# Changes to an antibody Fv directed at an HMA domain-containing protein

The target was an HMA domain-containing protein from a Pseudomonadota bacterium.

Target sequence: MRAVVIAISGMNNAAVARSVRSALELIRGVQDVEVRPQSAEAHVRFDPELVDDWQLCRAVQAVGCRGELRT

Starting Fv, numbered sequentially along each chain: VH: EVQLVESGGGLVQPGGSLRLSCAASGFTINNYRIHWVRQAPGKGLEWVASINAVFGLTSYADSVKGRFTISADTSKNTAYLQMNSLRAEDTAVYYCARLRRGGGGGGGGGYQFDYWGQGTLVTVSS VL: DIQMTQSPSSLSASVGDRVTITCRASQSIDDYLAWYQQKPGKAPKLLIYSDTYLQSGVPSRFSGSRSGTDFTLTISSLQPEDFATYYCQQTDLTGTITFGQGTKVEIK

Co-folded model of the target and the binder:
Amino acid sequence: MRAVVIAISGMNNAAVARSVRSALELIRGVQDVEVRPQSAEAHVRFDPELVDDWQLCRAVQAVGCRGELRT
Amino acid sequence: EVQLVESGGGLVQPGGSLRLSCAASGFTINNYRIHWVRQAPGKGLEWVASINAVFGLTSYADSVKGRFTISADTSKNTAYLQMNSLRAEDTAVYYCARLRRGGGGGGGGGYQFDYWGQGTLVTVSS
Amino acid sequence: DIQMTQSPSSLSASVGDRVTITCRASQSIDDYLAWYQQKPGKAPKLLIYSDTYLQSGVPSRFSGSRSGTDFTLTISSLQPEDFATYYCQQTDLTGTITFGQGTKVEIK
Repeated sequence: MRAVVIAISGMNNAAVARSVRSALELIRGVQDVEVRPQSAEAHVRFDPELVDDWQLCRAVQAVGCRGELRT
Repeated sequence: EVQLVESGGGLVQPGGSLRLSCAASGFTINNYRIHWVRQAPGKGLEWVASINAVFGLTSYADSVKGRFTISADTSKNTAYLQMNSLRAEDTAVYYCARLRRGGGGGGGGGYQFDYWGQGTLVTVSS
Repeated sequence: DIQMTQSPSSLSASVGDRVTITCRASQSIDDYLAWYQQKPGKAPKLLIYSDTYLQSGVPSRFSGSRSGTDFTLTISSLQPEDFATYYCQQTDLTGTITFGQGTKVEIK
């Protein structure tokens, strides 16, 4: 398992934040997602054998947000 | 069999400190969020704190911020609640509970507590 | 923070009665609602999750519904083992939890 933090631009209300969480949660290999709207972040725990971190950012983009991995 | 067992409750004077433990078995606390929920005698349920041990994320009710600290030791499969500067209004049975996402088969989203411990009593009195 | 207001605070009912408990959110909640049953001296037990779904092992006489910010727990035919206190619960996106104040169901 790996855990990453994704910085998210455009997550401006609760409905968008719920969409981000749901989109990440639906990815095969994602085990836990915690969205923190006040810090504009998503914390994601996933199986790197099933999904990689740029796929996570693409899921955020598909919701209409911009995602960027933090170090 | 999933179990949560609280311990560490007792009688303490106002301003004192106490540390509660929540020992988990039948699951790994890494896979869940662990919460503390308290219930004052004759009163309703009040959420206190939560921890997501993998992300290192915690949250606290306003009534306990700055006085209580939730933590976890994943090697012992145990969560803790450090309670400092205790007040009479902190007197309660303290439950730990496991937060589950969704229903295990065929339905919905949301987050709910599917397993609870039996509670440990904390009494803050002169 | 979202407040959950349960009504009534208590009620008296007889075995066989239909019982309805309402929980109202102070604003739209970010996620779904759960219902718990608690008997004296015991920990709460999950009854309903995701507004309307029965937890495994919960009798079908329990049901949940949602209309806007109003959430309802219904017991279609009250049984002796149903005399207890019931709580609603919501979770925001950050994992902050709010319970209703509880509804005590007593024998008439």

All structures and binding outcomes here were computed predictions, not laboratory measurements.

## Candidate 1

Heavy-chain I34M (CDR-H1) and light-chain D51T (CDR-L2) replaced residues with no steady target contact. Computed binding went up, and this candidate became the parent, the design on which further changes were made.

Neither new residue made steady contact, but the pose shifted. Light-chain Ser28 and Tyr32 engaged the target's Arg18, and heavy-chain Tyr111 settled against its Arg21. The benefit was probably indirect.

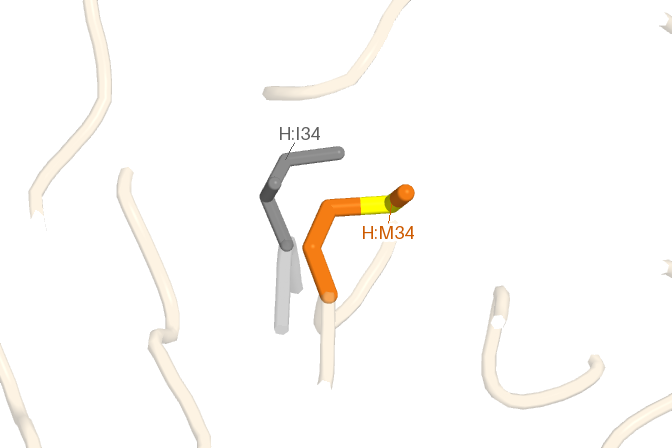
Heavy-chain I34M, with the old side chain gray and the new one orange; target residues, blue in the close-ups, are too distant to appear. The close-ups each come from a single predicted structure, whose polar contacts are dashed; the text follows the consensus of the predictions, so the two can differ.

## Candidate 2

CDR-H3 received heavy-chain G105V, G106N and Y111K. Gly105 had shared a backbone hydrogen bond with target Val30, Gly106 had grazed Glu25, and Tyr111 had lain against Arg21 while hydrogen-bonding to Glu25. The set was predicted to be strongly deleterious and was discarded.

No reliable pose emerged. Replacing the glycines may have restricted the loop, and lysine may have been repelled by Arg21.

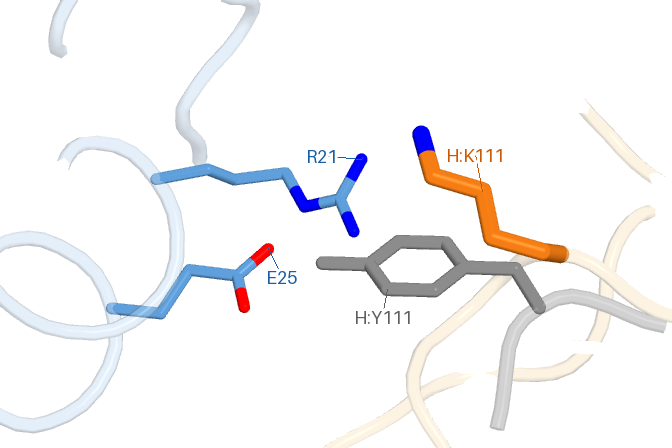
Heavy-chain Y111K, overlaid on the parent's pose, with target Arg21 and Glu25.

## Candidate 3

Heavy-chain Q112P (CDR-H3) was paired with light-chain G95E (CDR-L3), both at positions lacking steady contacts. The pair was predicted to be neutral, so the parent stayed.

Pro112 remained out of contact, and Glu95 only brushed target Ala14, finding no partner for its charge.

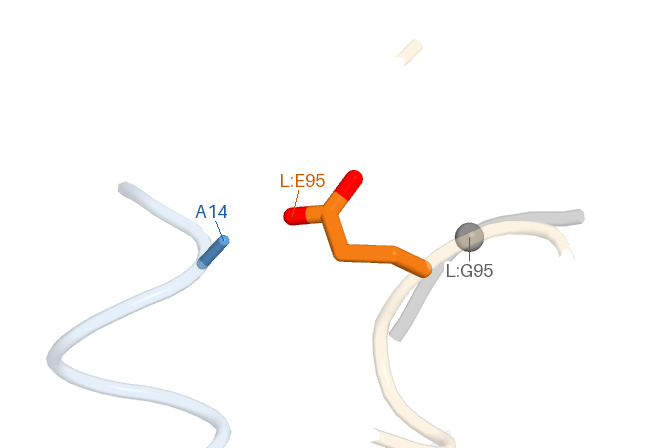
Light-chain G95E beside target Ala14.

## Candidate 4

Light-chain G95E returned, now with heavy-chain L99A in CDR-H3. Neither original residue had a steady hold on the target. The changes were predicted to strengthen binding, and both were kept.

This time Glu95 formed a salt bridge with target Arg36 and a hydrogen bond to the Gln38 backbone. Heavy-chain Arg101 gained a salt bridge with target Asp32, although Tyr111 lost its contacts. Ala99 made no steady contact, but its smaller size may have permitted an arrangement in which the glutamate could reach Arg36.

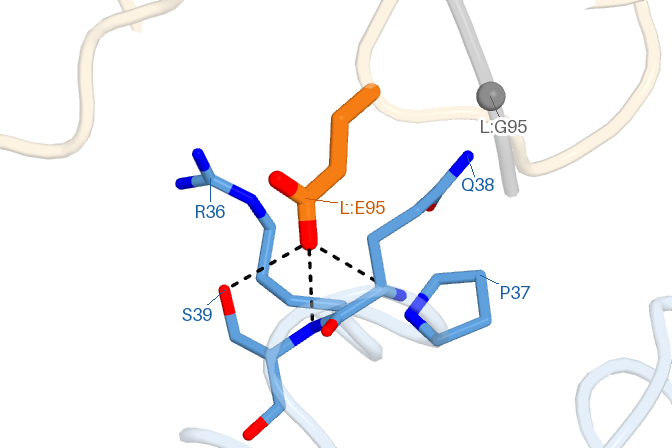
Light-chain G95E with target Arg36, Pro37, Gln38 and Ser39, the earlier binder overlaid on the new pose.

## Candidate 5

Heavy-chain N30S and Q112P, at positions without steady contacts, accompanied light-chain L93D. Leu93, in CDR-L3, had rested against target Arg18 and Arg21. Computed binding rose sharply, making this the new parent.

None of the new residues made steady contact, though heavy-chain Tyr111 regained its hydrogen bond to target Glu25. Asp93 may have complemented the arginines from a distance, and Pro112 may have stiffened CDR-H3, but no single change could be credited.

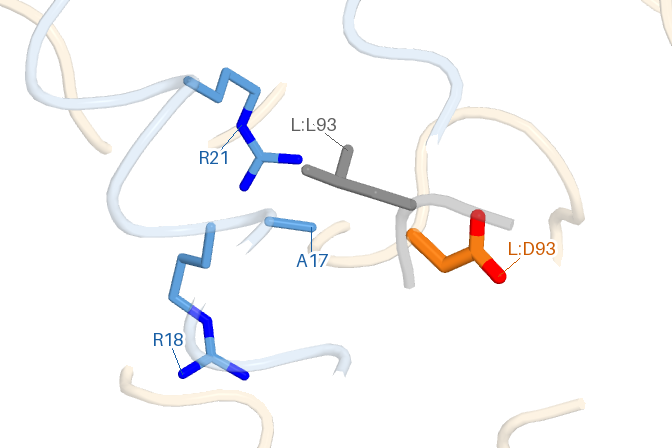
Light-chain L93D near target Ala17, Arg18 and Arg21.

## Candidate 6

Heavy-chain G106V was combined with light-chain D92I. Gly106 had skimmed target Glu25 and Leu26, while Asp92, in CDR-L3, had formed salt bridges with Arg18 and Arg21. The pair was predicted to weaken binding greatly and was dropped.

Ile92 still lay against Arg18 and kept a backbone hydrogen bond to Arg21, but could not pair with their charges. Light-chain Ser28 and Asp30 also released Arg18, while heavy-chain Val106 only grazed Leu26. The missing carboxylate was the likeliest cause.

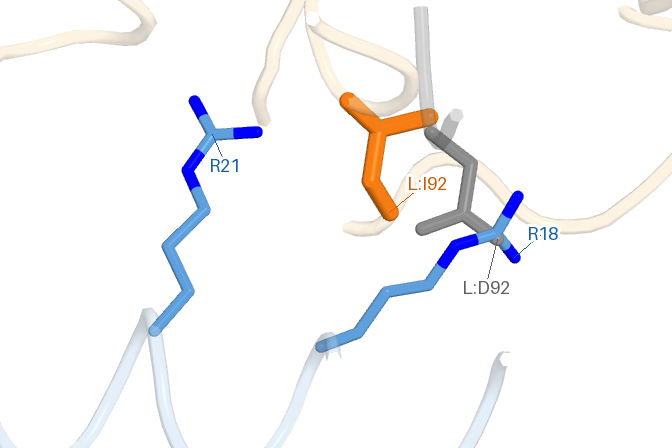
Light-chain D92I with target Arg18 and Arg21.

## Candidate 7

Heavy-chain F55T and L57Y altered CDR-H2. Phe55 had covered the target's strands at Asp32 to Glu34 and His43 to Arg45, and Leu57 had nestled against Glu34, Arg36 and His43. The prediction was strongly deleterious, and the parent was retained.

The complex could not be modelled with confidence. Threonine was probably too small to replace the ring, and tyrosine may have crowded the leucine's site.

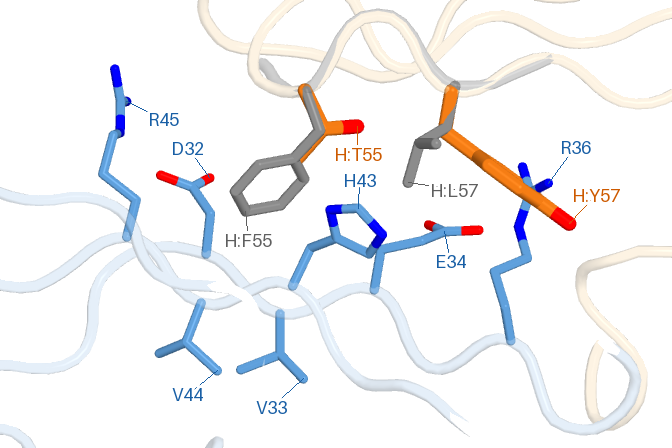
Heavy-chain F55T and L57Y, overlaid on the parent's pose, with target Asp32 to Glu34, Arg36 and His43 to Arg45.

## Candidate 8

The next changes were heavy-chain N52V and G108F. Asn52, in CDR-H2, had hydrogen-bonded to target Glu34, and Gly108, in CDR-H3, had just reached Glu25. Computed binding fell steeply, and neither was kept.

Phe108 packed against target Glu25 and Gln31, but Val52, unable to hydrogen-bond through its side chain, lost contact. Nearby heavy-chain Val54 and Phe55 shed some packing. The added surface apparently did not make up for these losses.

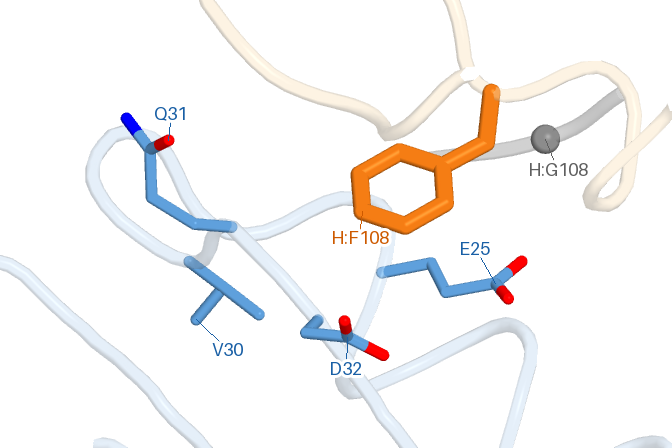
Heavy-chain G108F with target Glu25, Val30, Gln31 and Asp32, the parent overlaid on the new pose.

## Candidate 9

Heavy-chain R33H and F55I replaced the CDR-H1 arginine, which had bound target Glu34 by a salt bridge and the Val33 backbone by a hydrogen bond, and the ring lying across the strands. They were predicted to be highly deleterious and were set aside.

No dependable pose resulted. Histidine is shorter than arginine and mostly uncharged, and isoleucine lacks a broad flat face, so either could have been responsible.

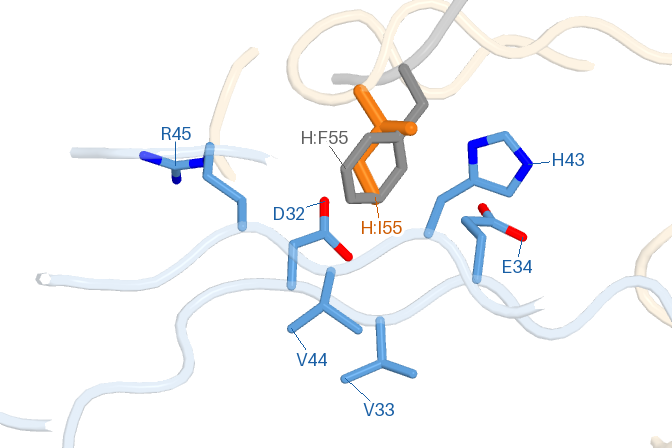
Heavy-chain F55I with target Asp32 to Glu34 and His43 to Arg45.

## Candidate 10

Light-chain I29L altered a CDR-L1 residue at the fringe of target Arg18, and light-chain D92S replaced the acid bridging Arg18 and Arg21. Computed binding went far down, leaving the parent in place.

Leu29 stayed marginal, and Ser92 retained only the backbone hydrogen bond to Arg21. Heavy-chain Arg33 also switched from target Glu34 to Asp32. Since polar serine fared poorly, as isoleucine had, position 92 seemed to need the charge itself.

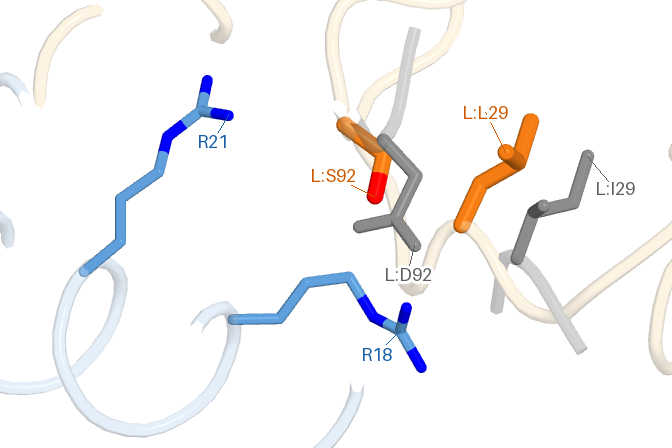
Light-chain D92S and I29L with target Arg18 and Arg21.

## Candidate 11

Heavy-chain S59V and G106F enlarged peripheral residues, Ser59 having brushed target Arg36 and Gly106 having brushed Glu25 and Leu26. The pair was predicted to weaken binding and was not adopted.

Both replacements remained just as peripheral, while heavy-chain Arg101 lost its hydrogen bond to the target's Gln31 backbone. The extra bulk may have disturbed CDR-H3 without adding packing.

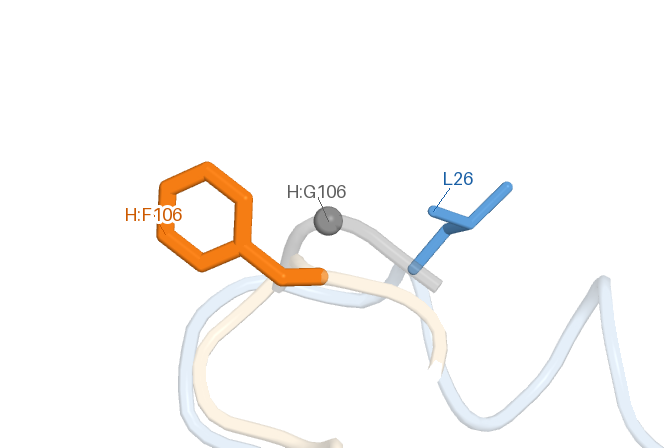
Heavy-chain G106F beside target Leu26.

## Candidate 12

Heavy-chain R33Y and L57Y put tyrosines in place of the arginine holding target Val33 and Glu34 and the leucine lying against Glu34, Arg36 and His43. A large fall in computed binding followed, and the parent stood.

The pose was too uncertain to interpret. Tyrosine could not reproduce the salt bridge, but L57Y had also appeared in candidate 7, so the blame could not be divided.

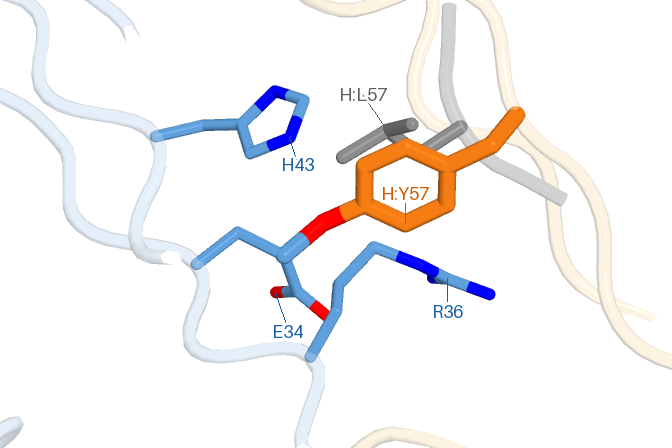
Heavy-chain L57Y with target Glu34, Arg36 and His43.

## Candidate 13

Heavy-chain N52H came with light-chain T94Y. Asn52 had donated a hydrogen bond to target Glu34, while Thr94, in CDR-L3, had only skirted Arg21 and Glu34. The combination was predicted to be markedly deleterious and was rejected.

Tyr94 packed against both of those target residues and hydrogen-bonded to the Val35 backbone. His52, however, rested on Asp32 without the Glu34 bond, and heavy-chain Val54, Phe55 and Arg101 each lost a contact. As in candidate 8, new aromatic contacts seemed not to offset a disturbed CDR-H2.

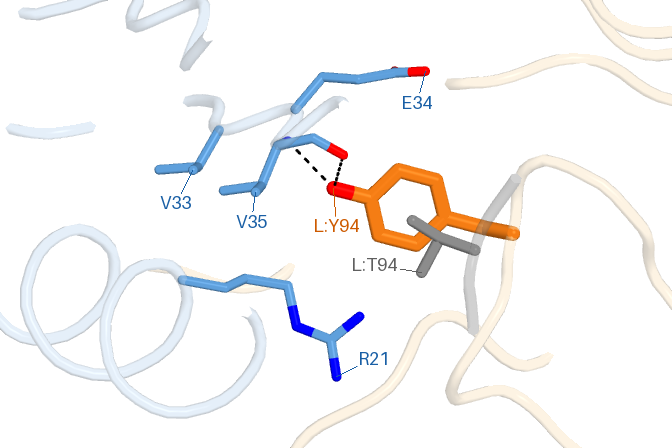
Light-chain T94Y with target Arg21, Val33, Glu34 and Val35.

## Candidate 14

Heavy-chain R101P and Y111G both fell in CDR-H3. Arg101 had bound target Asp32 and the Gln31 backbone, despite lying near the like-charged Arg45, and Tyr111 had hydrogen-bonded to Glu25. The changes were predicted to weaken binding severely and were discarded.

Pro101 merely packed against Asp32, and Gly111 made no steady contact. Other heavy-chain residues picked up bonds to Asp32, but these apparently could not replace the lost polar anchors or offset a reshaped loop.

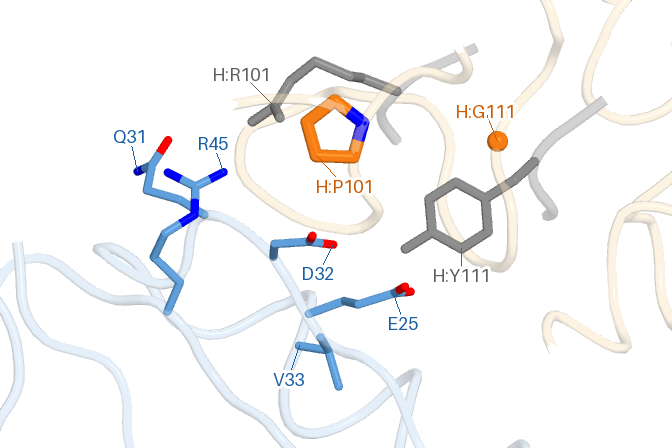
Heavy-chain R101P and Y111G with target Glu25, Gln31 to Val33 and Arg45.

## Candidate 15

Heavy-chain T58I (CDR-H2) and light-chain T91I (CDR-L3) replaced two threonines. Thr58 had hydrogen-bonded through its backbone to target Arg36, and Thr91 had grazed Arg21. Computed binding dropped heavily, so the parent was unchanged.

Both isoleucines made only glancing contact. The backbone bond disappeared and contacts along the target's strands were reshuffled, but the size of the loss was not clearly explained.

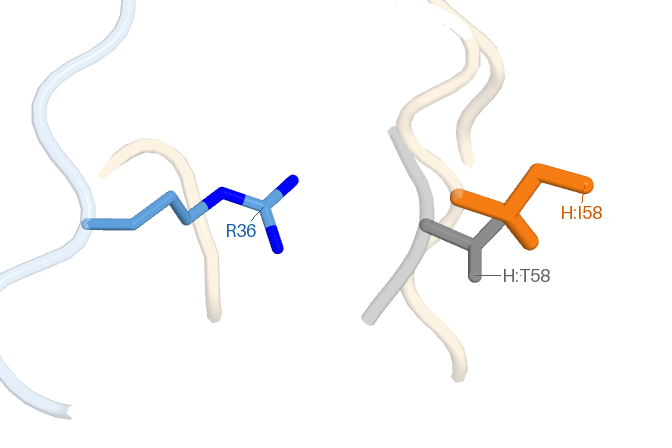
Heavy-chain T58I beside target Arg36.

## Candidate 16

Heavy-chain R101Q, G105E and Y111F were made together. Arg101 had held target Gln31 and Asp32, Gly105 had skimmed Leu26, and Tyr111 had bonded to Glu25. The set was predicted to be deleterious and was not carried forward.

Gln101, Glu105 and Phe111 only brushed target Asp32, Arg28 and Glu25, respectively. Losing the charge and the hydroxyl probably mattered, although these more conservative replacements cost less than those in candidate 14.

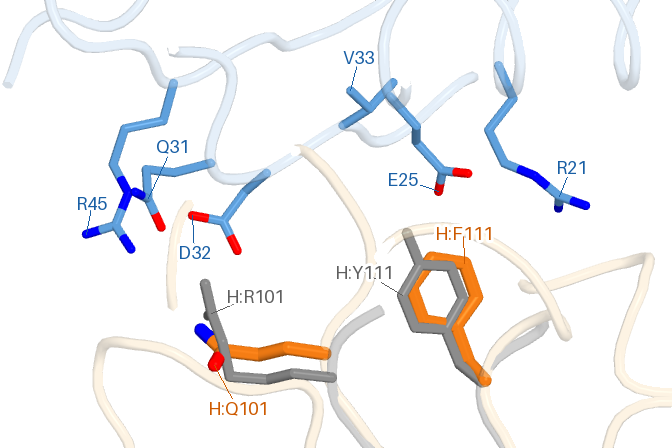
Heavy-chain R101Q and Y111F with target Arg21, Glu25, Gln31 to Val33 and Arg45.

## Candidate 17

Heavy-chain T58I, at the residue whose backbone bound target Arg36, was paired with light-chain D30N, at a CDR-L1 residue packed against Arg18. The pair was predicted to weaken binding substantially and was dropped.

Asn30 drew back to a light touch, perhaps because it lacked the charge that attracted Arg18. Ile58 kept the backbone bond this time, so the loss of that bond could not explain both poor T58I candidates.

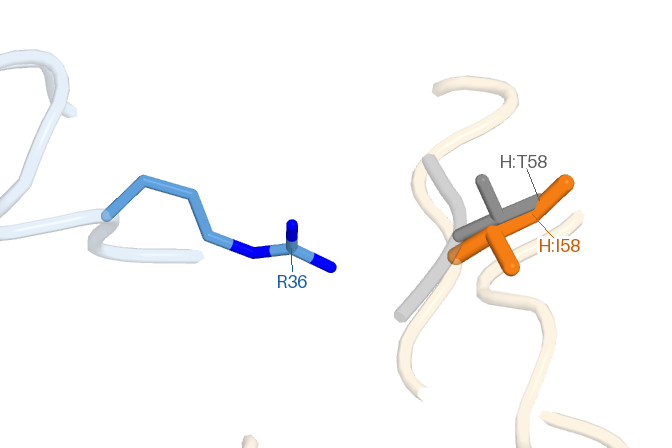
Heavy-chain T58I with target Arg36.

## The final design and what the target favored

Candidate 5 was the best overall, with a confidently modelled interface and far stronger predicted binding than the start. It carried heavy-chain N30S, I34M, L99A and Q112P and light-chain D51T, L93D and G95E.

Final sequence: VH: EVQLVESGGGLVQPGGSLRLSCAASGFTISNYRMHWVRQAPGKGLEWVASINAVFGLTSYADSVKGRFTISADTSKNTAYLQMNSLRAEDTAVYYCARARRGGGGGGGGGYPFDYWGQGTLVTVSS VL: DIQMTQSPSSLSASVGDRVTITCRASQSIDDYLAWYQQKPGKAPKLLIYSTTYLQSGVPSRFSGSRSGTDFTLTISSLQPEDFATYYCQQTDDTETITFGQGTKVEIK

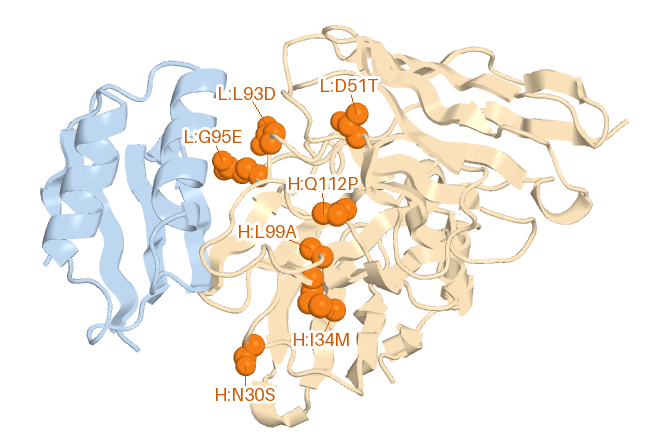
The final complex, with the target pale blue, the binder pale orange and the changed side chains as orange spheres.

Because changes always came in groups, preferences at single positions remained inferences. Against the target's helical Arg18 and Arg21, the predictions favored an acidic light-chain surface, with Asp92 forming salt bridges and Asp30 and Asp93 nearby. Light-chain Glu95 suited target Arg36 when the pose brought them together.

On the target's strands, the predictions favored cations and hydrogen-bond donors: heavy-chain Arg33 and Asn52 for Glu34, and Arg101 for Asp32. Beside them, they favored an aromatic ring at heavy-chain Phe55, flanked by aliphatic Val54 and Leu57, with threonine retained at 58. The hydroxyl of heavy-chain Tyr111 suited target Glu25.

The predictions disfavored removing those charges, replacing the CDR-H3 glycines with larger residues, and trading polar anchors for added bulk. They favored preserving this core while adjusting the residues around and behind it.